# Designing a nanobody against Hica protein

The target is Hica protein from Desulfolutivibrio sp.

Target sequence: MNRKHTRTLGEIFTKPTRASIRFDDAVGLFSALGGTVTQRAGSRVAFILAGKVLVLHRPHPSPVMDKGAVEDMRVFLSLCGINP

Starting nanobody, numbered sequentially along the chain: EVQLVESGGGLVQAGGSLRLFCAASGFSLSGKLTAWLRQAPGKRREWVALIGSRDDPNYADSVKDRFTISRDNAKNTVSLQMNSLKPEDTAIYFCARMDSSGKLLWGQGTQVTVSS

Computed backbone of the complex, before any changes:
């Protein structure tokens, strides 16, 4: 975990939910946490950690996650025992 | 007051089916991630399934192809259809959602017992 990963984790847990978090920054954070990120059909991306799976949709053309995706990742990280 | 209430549990023979319900009051499940977890006696609570904000379902490997998670926005419920049940599925089943303070909210649970 570096400074960028720590900032991204903090942003995911910030309320009100931000609409400015880049999807690829969330991918980088997830990999740094020891998770696996795999491409699925279409825009689907699977985030796998601690035997758990979350599917999110890669945003297009915007590089940022919508608020729903940020909230999904927040809950998922909490279920995996990850807190900021 | 916000609450999650699980229901639909019971005793069933191996190979049978059950449908669990997670009902929310005081908040909406629509567009929000909801998860099912379970806890067998003497075991840690383990993840079973989740349904994301866009209704994409995800399952633990041990239940994949046997369980189906779904959401009914009109009833403000999330359900778990459990088919081909095994004795290993015996547990208290909980639904979970993150509350406004950022903590996971759990229901009281519903007991599922699968006899061989």
């Amino acid at each position: 975990m570096n400074r960028k990963h720590t900032r991204t984790l903090g942003e995911i847990f910030t309320k009100p939910t931000r609409a400015s978090i880049r999807f690829d920054d969330a991918v980088g954070l997830f990999s740094a946490l020891g998770g696996t990120v795999t491409q699925r059909a279409g825009s689907r991306v699977a985030f796998i950690l601690a035997g758990k799976v979350l599917v999110l949709h890669r945003p297009h053309p915007s590089p940022v996650m919508d608020k729903g995706a940020v909230e999904d990742m927040r809950v998922f990280l909490s279920l995996c025992g990850i807190n900021p | 007051e916000v609450q999650l209430v699980e229901s639909g549990g019971g005793l069933v023979q191996a190979g049978g089916s059950l449908r669990l319900f997670c009902a929310a009051s005081g908040f909406s499940l629509s567009g929000k991630l909801t998860a099912w977890l379970r806890q067998a006696p003497g075991k840690r609570r383990e993840w079973v399934a989740l349904i994301g904000s866009r209704d994409d379902p995800n399952y633990a490997d041990s239940v994949k192809d046997r369980f189906t998670i779904s959401r009914d926005n009109a009833k403000n419920t999330v359900s778990l259809q459990m088919n081909s049940l095994k004795p290993e599925d015996t547990a208290i089943y909980f639904c979970a959602r993150m509350d406004s303070s950022g903590k996971l909210l759990w229901g009281q649970g519903t007991q599922v017992t699968v006899s061989s």

Every structure and binding effect here is computed, so however believable, none is a measurement.

## Around the target's D72

What does the swap G52V do in the binder's CDR2?

Prediction: This design is expected to be a much weaker binder than the starting nanobody, which remains the reference, the best design so far. G52 only grazes target D72, and with valine the model finds no reliable binding pose. A side chain that branches next to the backbone may fit this spot poorly.

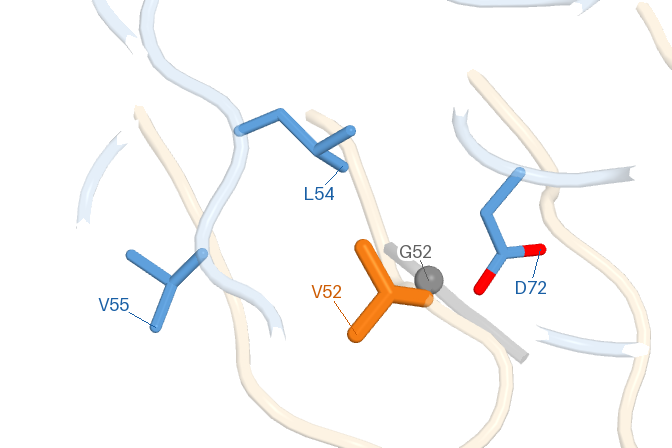
G52V beside target L54, V55 and D72, with the old side chain gray, the new one orange and target residues blue. Only one of the repeated predictions is pictured each time, with dashes for its possible hydrogen bonds; the text follows the consensus of the predictions, so the two can differ.

What about the next binder position, with S53A?

Prediction: Expect a much weaker binder, with no dependable pose. S53 rests against target G68 and hydrogen-bonds to target D72 through both backbone and side chain. Alanine removes just the hydroxyl, which suggests that its bond to the carboxylate helps anchor CDR2.

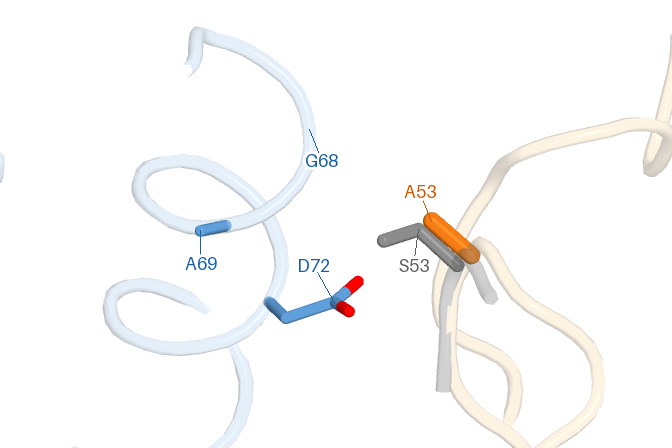
S53A with target G68, A69 and D72.

How do L50I and D56R fare together in CDR2?

Prediction: The pair is expected to bind far more weakly, and its placement is uncertain. In the reference, L50 leans on target F76, while D56 forms a salt bridge with target R44, touches V55 and hydrogen-bonds to H57. Arginine could be repelled by R44, but isoleucine's different shape may also contribute.

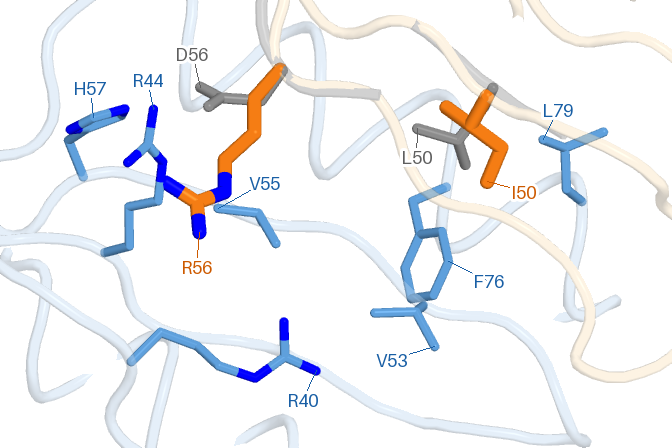
D56R and L50I, overlaid on the earlier pose, near target R40, R44, H57 and F76.

What happens with arginine in both CDR1 and CDR2, through K32R and S53R?

Prediction: A much weaker binder is expected, without a convincing complex. Binder K32 makes a salt bridge with target E71, which arginine could in principle preserve. S53R puts a long side chain where a small hydroxyl meets target D72, making it the likelier cause, though the swaps are not separated.

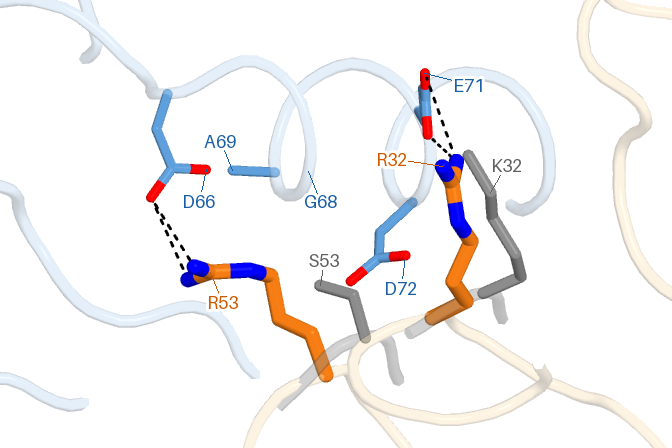
S53R and K32R near target G68, E71 and D72.

## From the target's strands to its K15 loop

How does the binder respond to G52D in CDR2 with S100D in CDR3?

Prediction: This design is expected to be a much stronger binder, and it becomes the reference with both swaps. D52 sits near the like charge of target D72, and D100 keeps serine's backbone hydrogen bond to target K15. Binder A35 gains contact with target L79, while R54 loosens from target H57 and D56 from V55 and H57. These contacts do not explain the gain. D100 may benefit from the positive charge of K15, but neither swap can be credited alone.

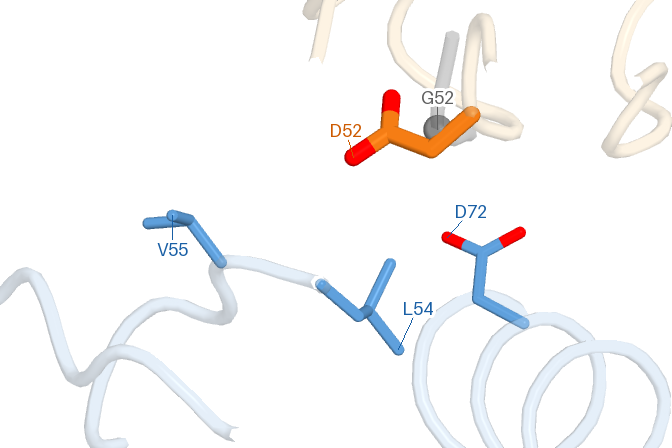
G52D beside target L54, V55 and D72.

What follows from L50V and N58W in CDR2?

Prediction: Expected binding is far weaker, and no pose is trustworthy. Binder L50 contacts target F76, and N58 lies against V53 on a target strand. Valine may fall short of F76, tryptophan may crowd the strand, or both.

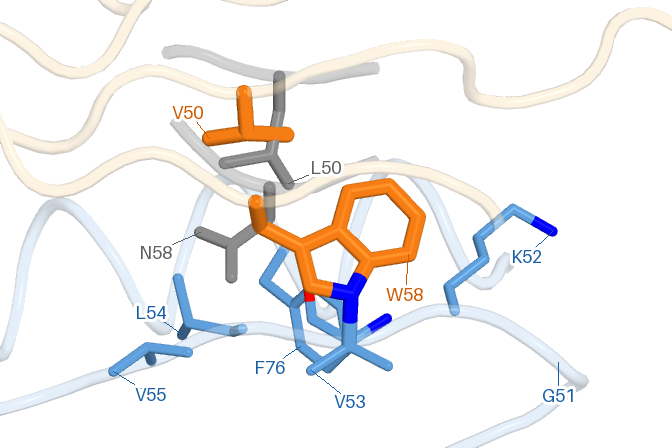
N58W and L50V near target K52, V53, L54 and F76.

And L50W, paired with G102N in CDR3?

Prediction: This design is expected to bind about as well as the reference, so neither swap is kept. W50 extends beyond target F76 to K52, V53, L54 and L79, and hydrogen-bonds to the V53 backbone. Where G102 only brushes target K15, N102 touches and hydrogen-bonds to both K15 and the backbone of F13.

Elsewhere, binder S53 and D99 gain bonds to target G68 and K15 respectively, and W106 replaces A35 against target L79. The richer interface brings no predicted advantage, perhaps because burying polar groups has its own cost.

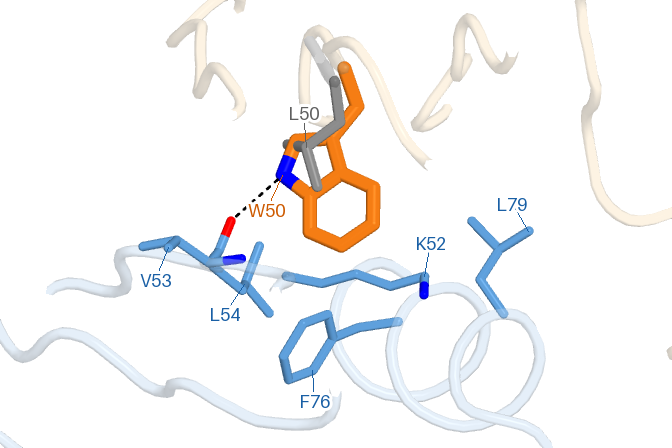
L50W with target K52, V53, L54, F76 and L79.

Where do K32D in CDR1 and L104Q in CDR3 lead?

Prediction: They are expected to give a much weaker binder, whose pose is unresolved. Aspartate reverses the charge that pairs with target E71. Glutamine puts a polar amide where leucine covers target S78 and L79. Either change could plausibly account for the loss.

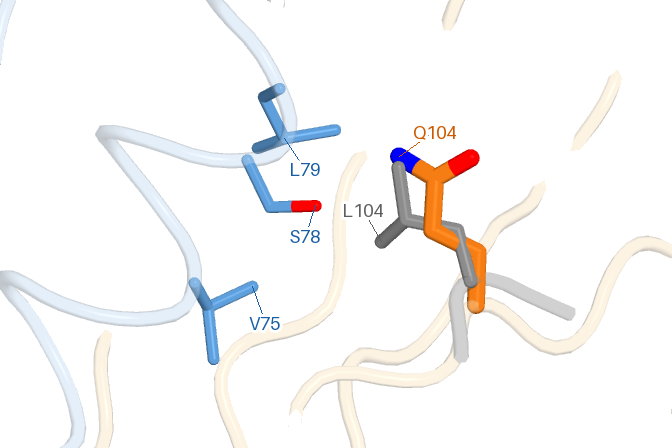
L104Q, overlaid on the earlier pose, near target V75, S78 and L79.

What is the effect of P57T in CDR2?

Prediction: The design is expected to be a stronger binder, and T57 joins the reference. Neither proline nor threonine holds a lasting contact with the target, although binder D99 gains a backbone hydrogen bond to target K15. The effect is presumably indirect: removing proline's ring may let CDR2 settle differently.

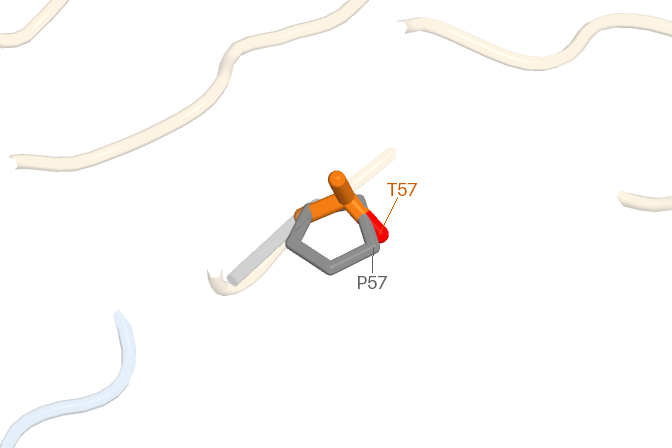
P57T, with no target residue near enough to draw.

## CDR1 and CDR2 along the target helix

How does CDR2 take L50Q together with S53L?

Prediction: A far weaker binder is the expectation, with no reliable docking. Glutamine makes the partner of target F76 polar, while leucine removes the hydroxyl that bonds to target D72. Since S53A alone causes a large predicted loss, the second swap may be enough to explain this one.

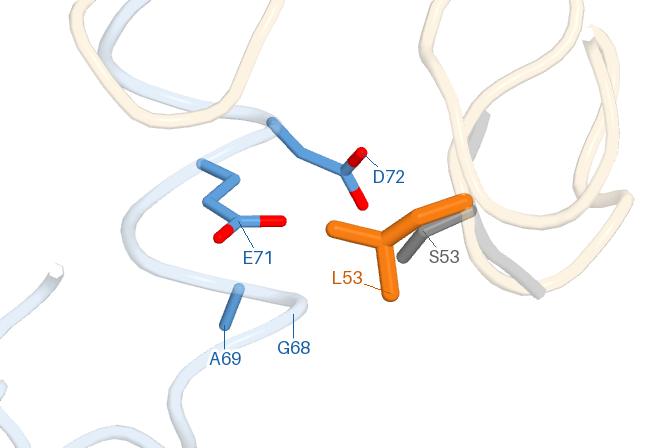
S53L, overlaid on the earlier pose, near target G68, E71 and D72.

What comes of D52T and R54M in the same loop?

Prediction: This design is expected to bind more weakly than the reference. T52 removes the like-charge pairing with target D72 but only skims L54, V55 and D72. M54 gives up arginine's charge and its faint contact with target H57, while binder D56 regains its hydrogen bond to H57. Threonine branches like valine and may share its poor fit at 52, though the lost positive charge could matter too.

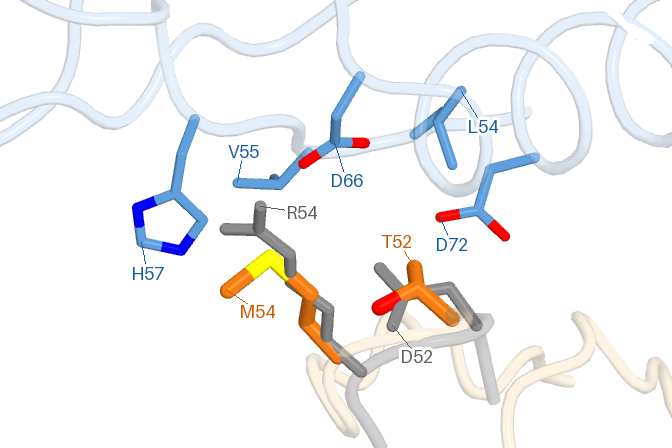
D52T and R54M near target L54, H57, D66 and D72.

What if L33E in CDR1 accompanies G102T in CDR3?

Prediction: Binding is expected to be much weaker, and the model cannot place the nanobody with confidence. L33 lies against target D72 and V75, so glutamate would bring a negative charge beside both an acid and a hydrophobic side chain. That seems more disruptive than replacing G102, which hardly reaches target K15, but neither swap is tested alone.

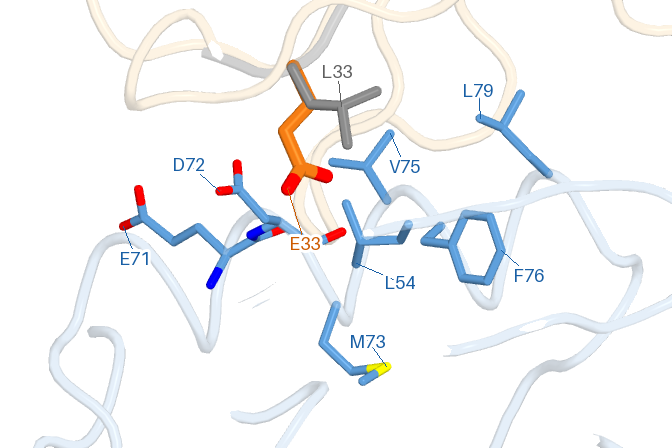
L33E, overlaid on the earlier pose, near target E71, D72 and V75.

How does L33F combine with D52P?

Prediction: The result is expected to be a weaker binder. F33 keeps leucine's contacts with target D72 and V75 and adds L54, F76 and L79. P52 sheds the negative charge and touches target L54 and D72. Binder D56 recovers its contacts with target R44, V55 and H57, but A35 leaves target L79 and framework residue W47 leaves V53. The larger ring may displace its neighbours, or proline may strain the loop.

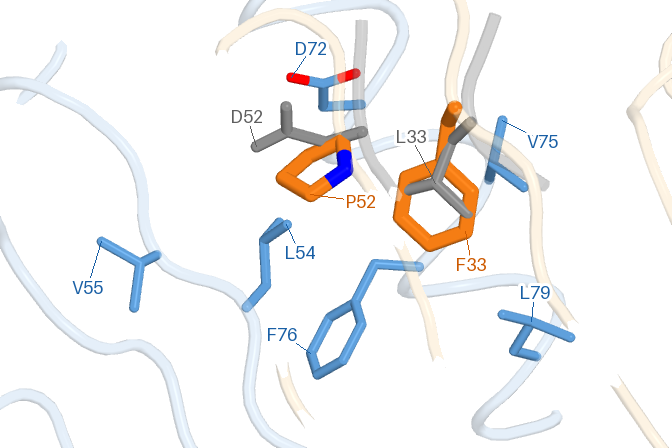
L33F and D52P with target L54, D72, V75, F76 and L79.

## CDR2 and CDR3 on either side of the helix

What does R54K change in CDR2?

Prediction: Expected binding stays about the same, and the reference keeps R54. Arginine just brushes target H57, whereas lysine forms a salt bridge with target D66. A bridge at the rim of an interface competes with water, which may be why it adds no clear benefit.

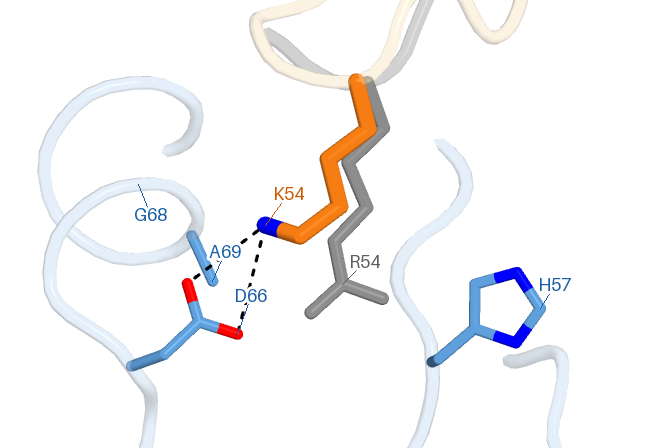
R54K near target H57 and D66.

How about R54S with D100E in CDR3?

Prediction: This pair is expected to make a much weaker binder. S54 has no persistent target contact, and E100 retains the backbone hydrogen bond to target K15, so the contacts hardly explain so large a drop. Losing the positive charge near target D66 may matter, as may lengthening the acidic side chain at 100.

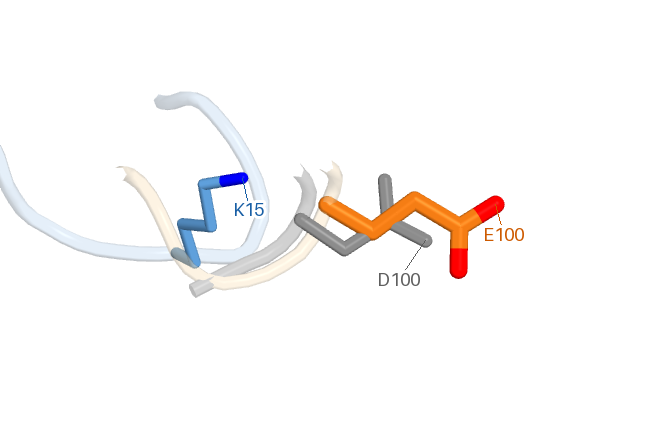
D100E beside target K15.

What happens when D52S is joined by G102L?

Prediction: The design is expected to be a stronger binder, and both swaps enter the reference. Serine removes the negative charge beside target D72 and only lightly touches it and L54. Leucine reaches target F13, K15 and R74, where glycine merely grazes K15. Binder D56 regains its hydrogen bond to target H57, while D99 loses its bond to K15. Less repulsion and new packing against an aromatic ring and long side-chain stems could both help, in unknown shares.

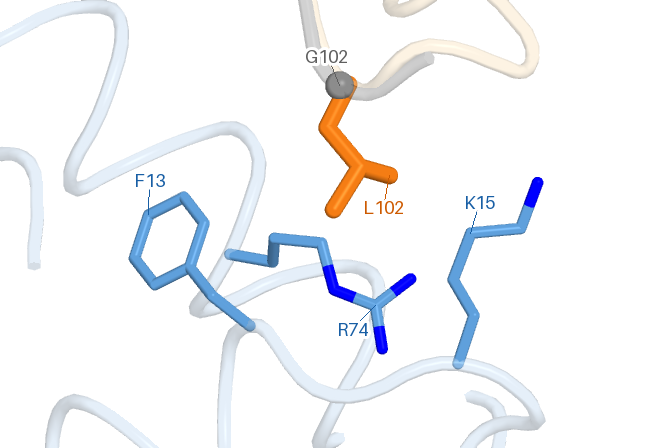
G102L with target F13, K15 and R74.

What do N58W in CDR2 and L104Y in CDR3 bring?

Prediction: Much weaker binding is expected, with no settled pose. Bulky rings replace the asparagine against target V53 and the leucine against target S78 and L79, and either may be too large. Both designs containing N58W show large predicted losses, but each carries another swap.

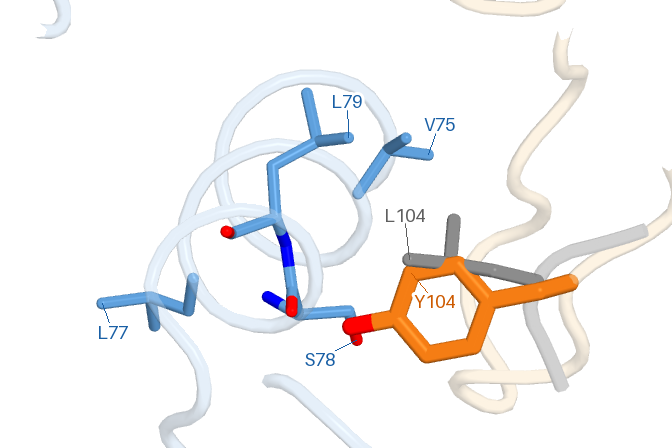
L104Y, overlaid on the earlier pose, near target V75, S78 and L79.

## What the target wants

The best design overall carries G52S, P57T, S100D and G102L. It is expected to be a much stronger binder than the starting nanobody, and its interface is modelled with confidence.

Final sequence: EVQLVESGGGLVQAGGSLRLFCAASGFSLSGKLTAWLRQAPGKRREWVALISSRDDTNYADSVKDRFTISRDNAKNTVSLQMNSLKPEDTAIYFCARMDDSLKLLWGQGTQVTVSS

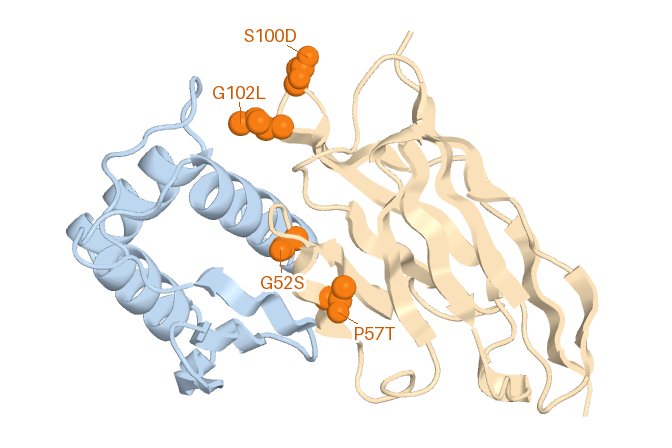
The final complex, with the target pale blue, the binder pale orange and side chains that differ from the start as orange spheres.

The predictions favor hydrophobic cover along the target helix: binder L33 and M98 on V75, L50 on F76, and A35 and L104 on L79. Binder L102 extends this to target F13, K15 and R74, while W47 and N58 lie along the target strand at V53.

Around that core, they favor specific polar partners. The clearest is the small hydroxyl of binder S53 at target D72. Binder K32 pairs with target E71, R54 pairs with D66 (lysine serves about equally), D56 bonds to H57, and the backbone of D100 bonds to K15. The best design also has a small, uncharged serine at 52 and threonine instead of proline at 57.

The predictions argue most directly against removing the hydroxyl at binder position 53 or putting valine at 52. Paired swaps add less certain warnings against reversing the charges at 32 and 56, dropping the charge at 54, placing polar side chains at 33, 50 or 104, and adding bulky rings at 58 or 104. Extra contacts alone do not ensure stronger predicted binding to this target.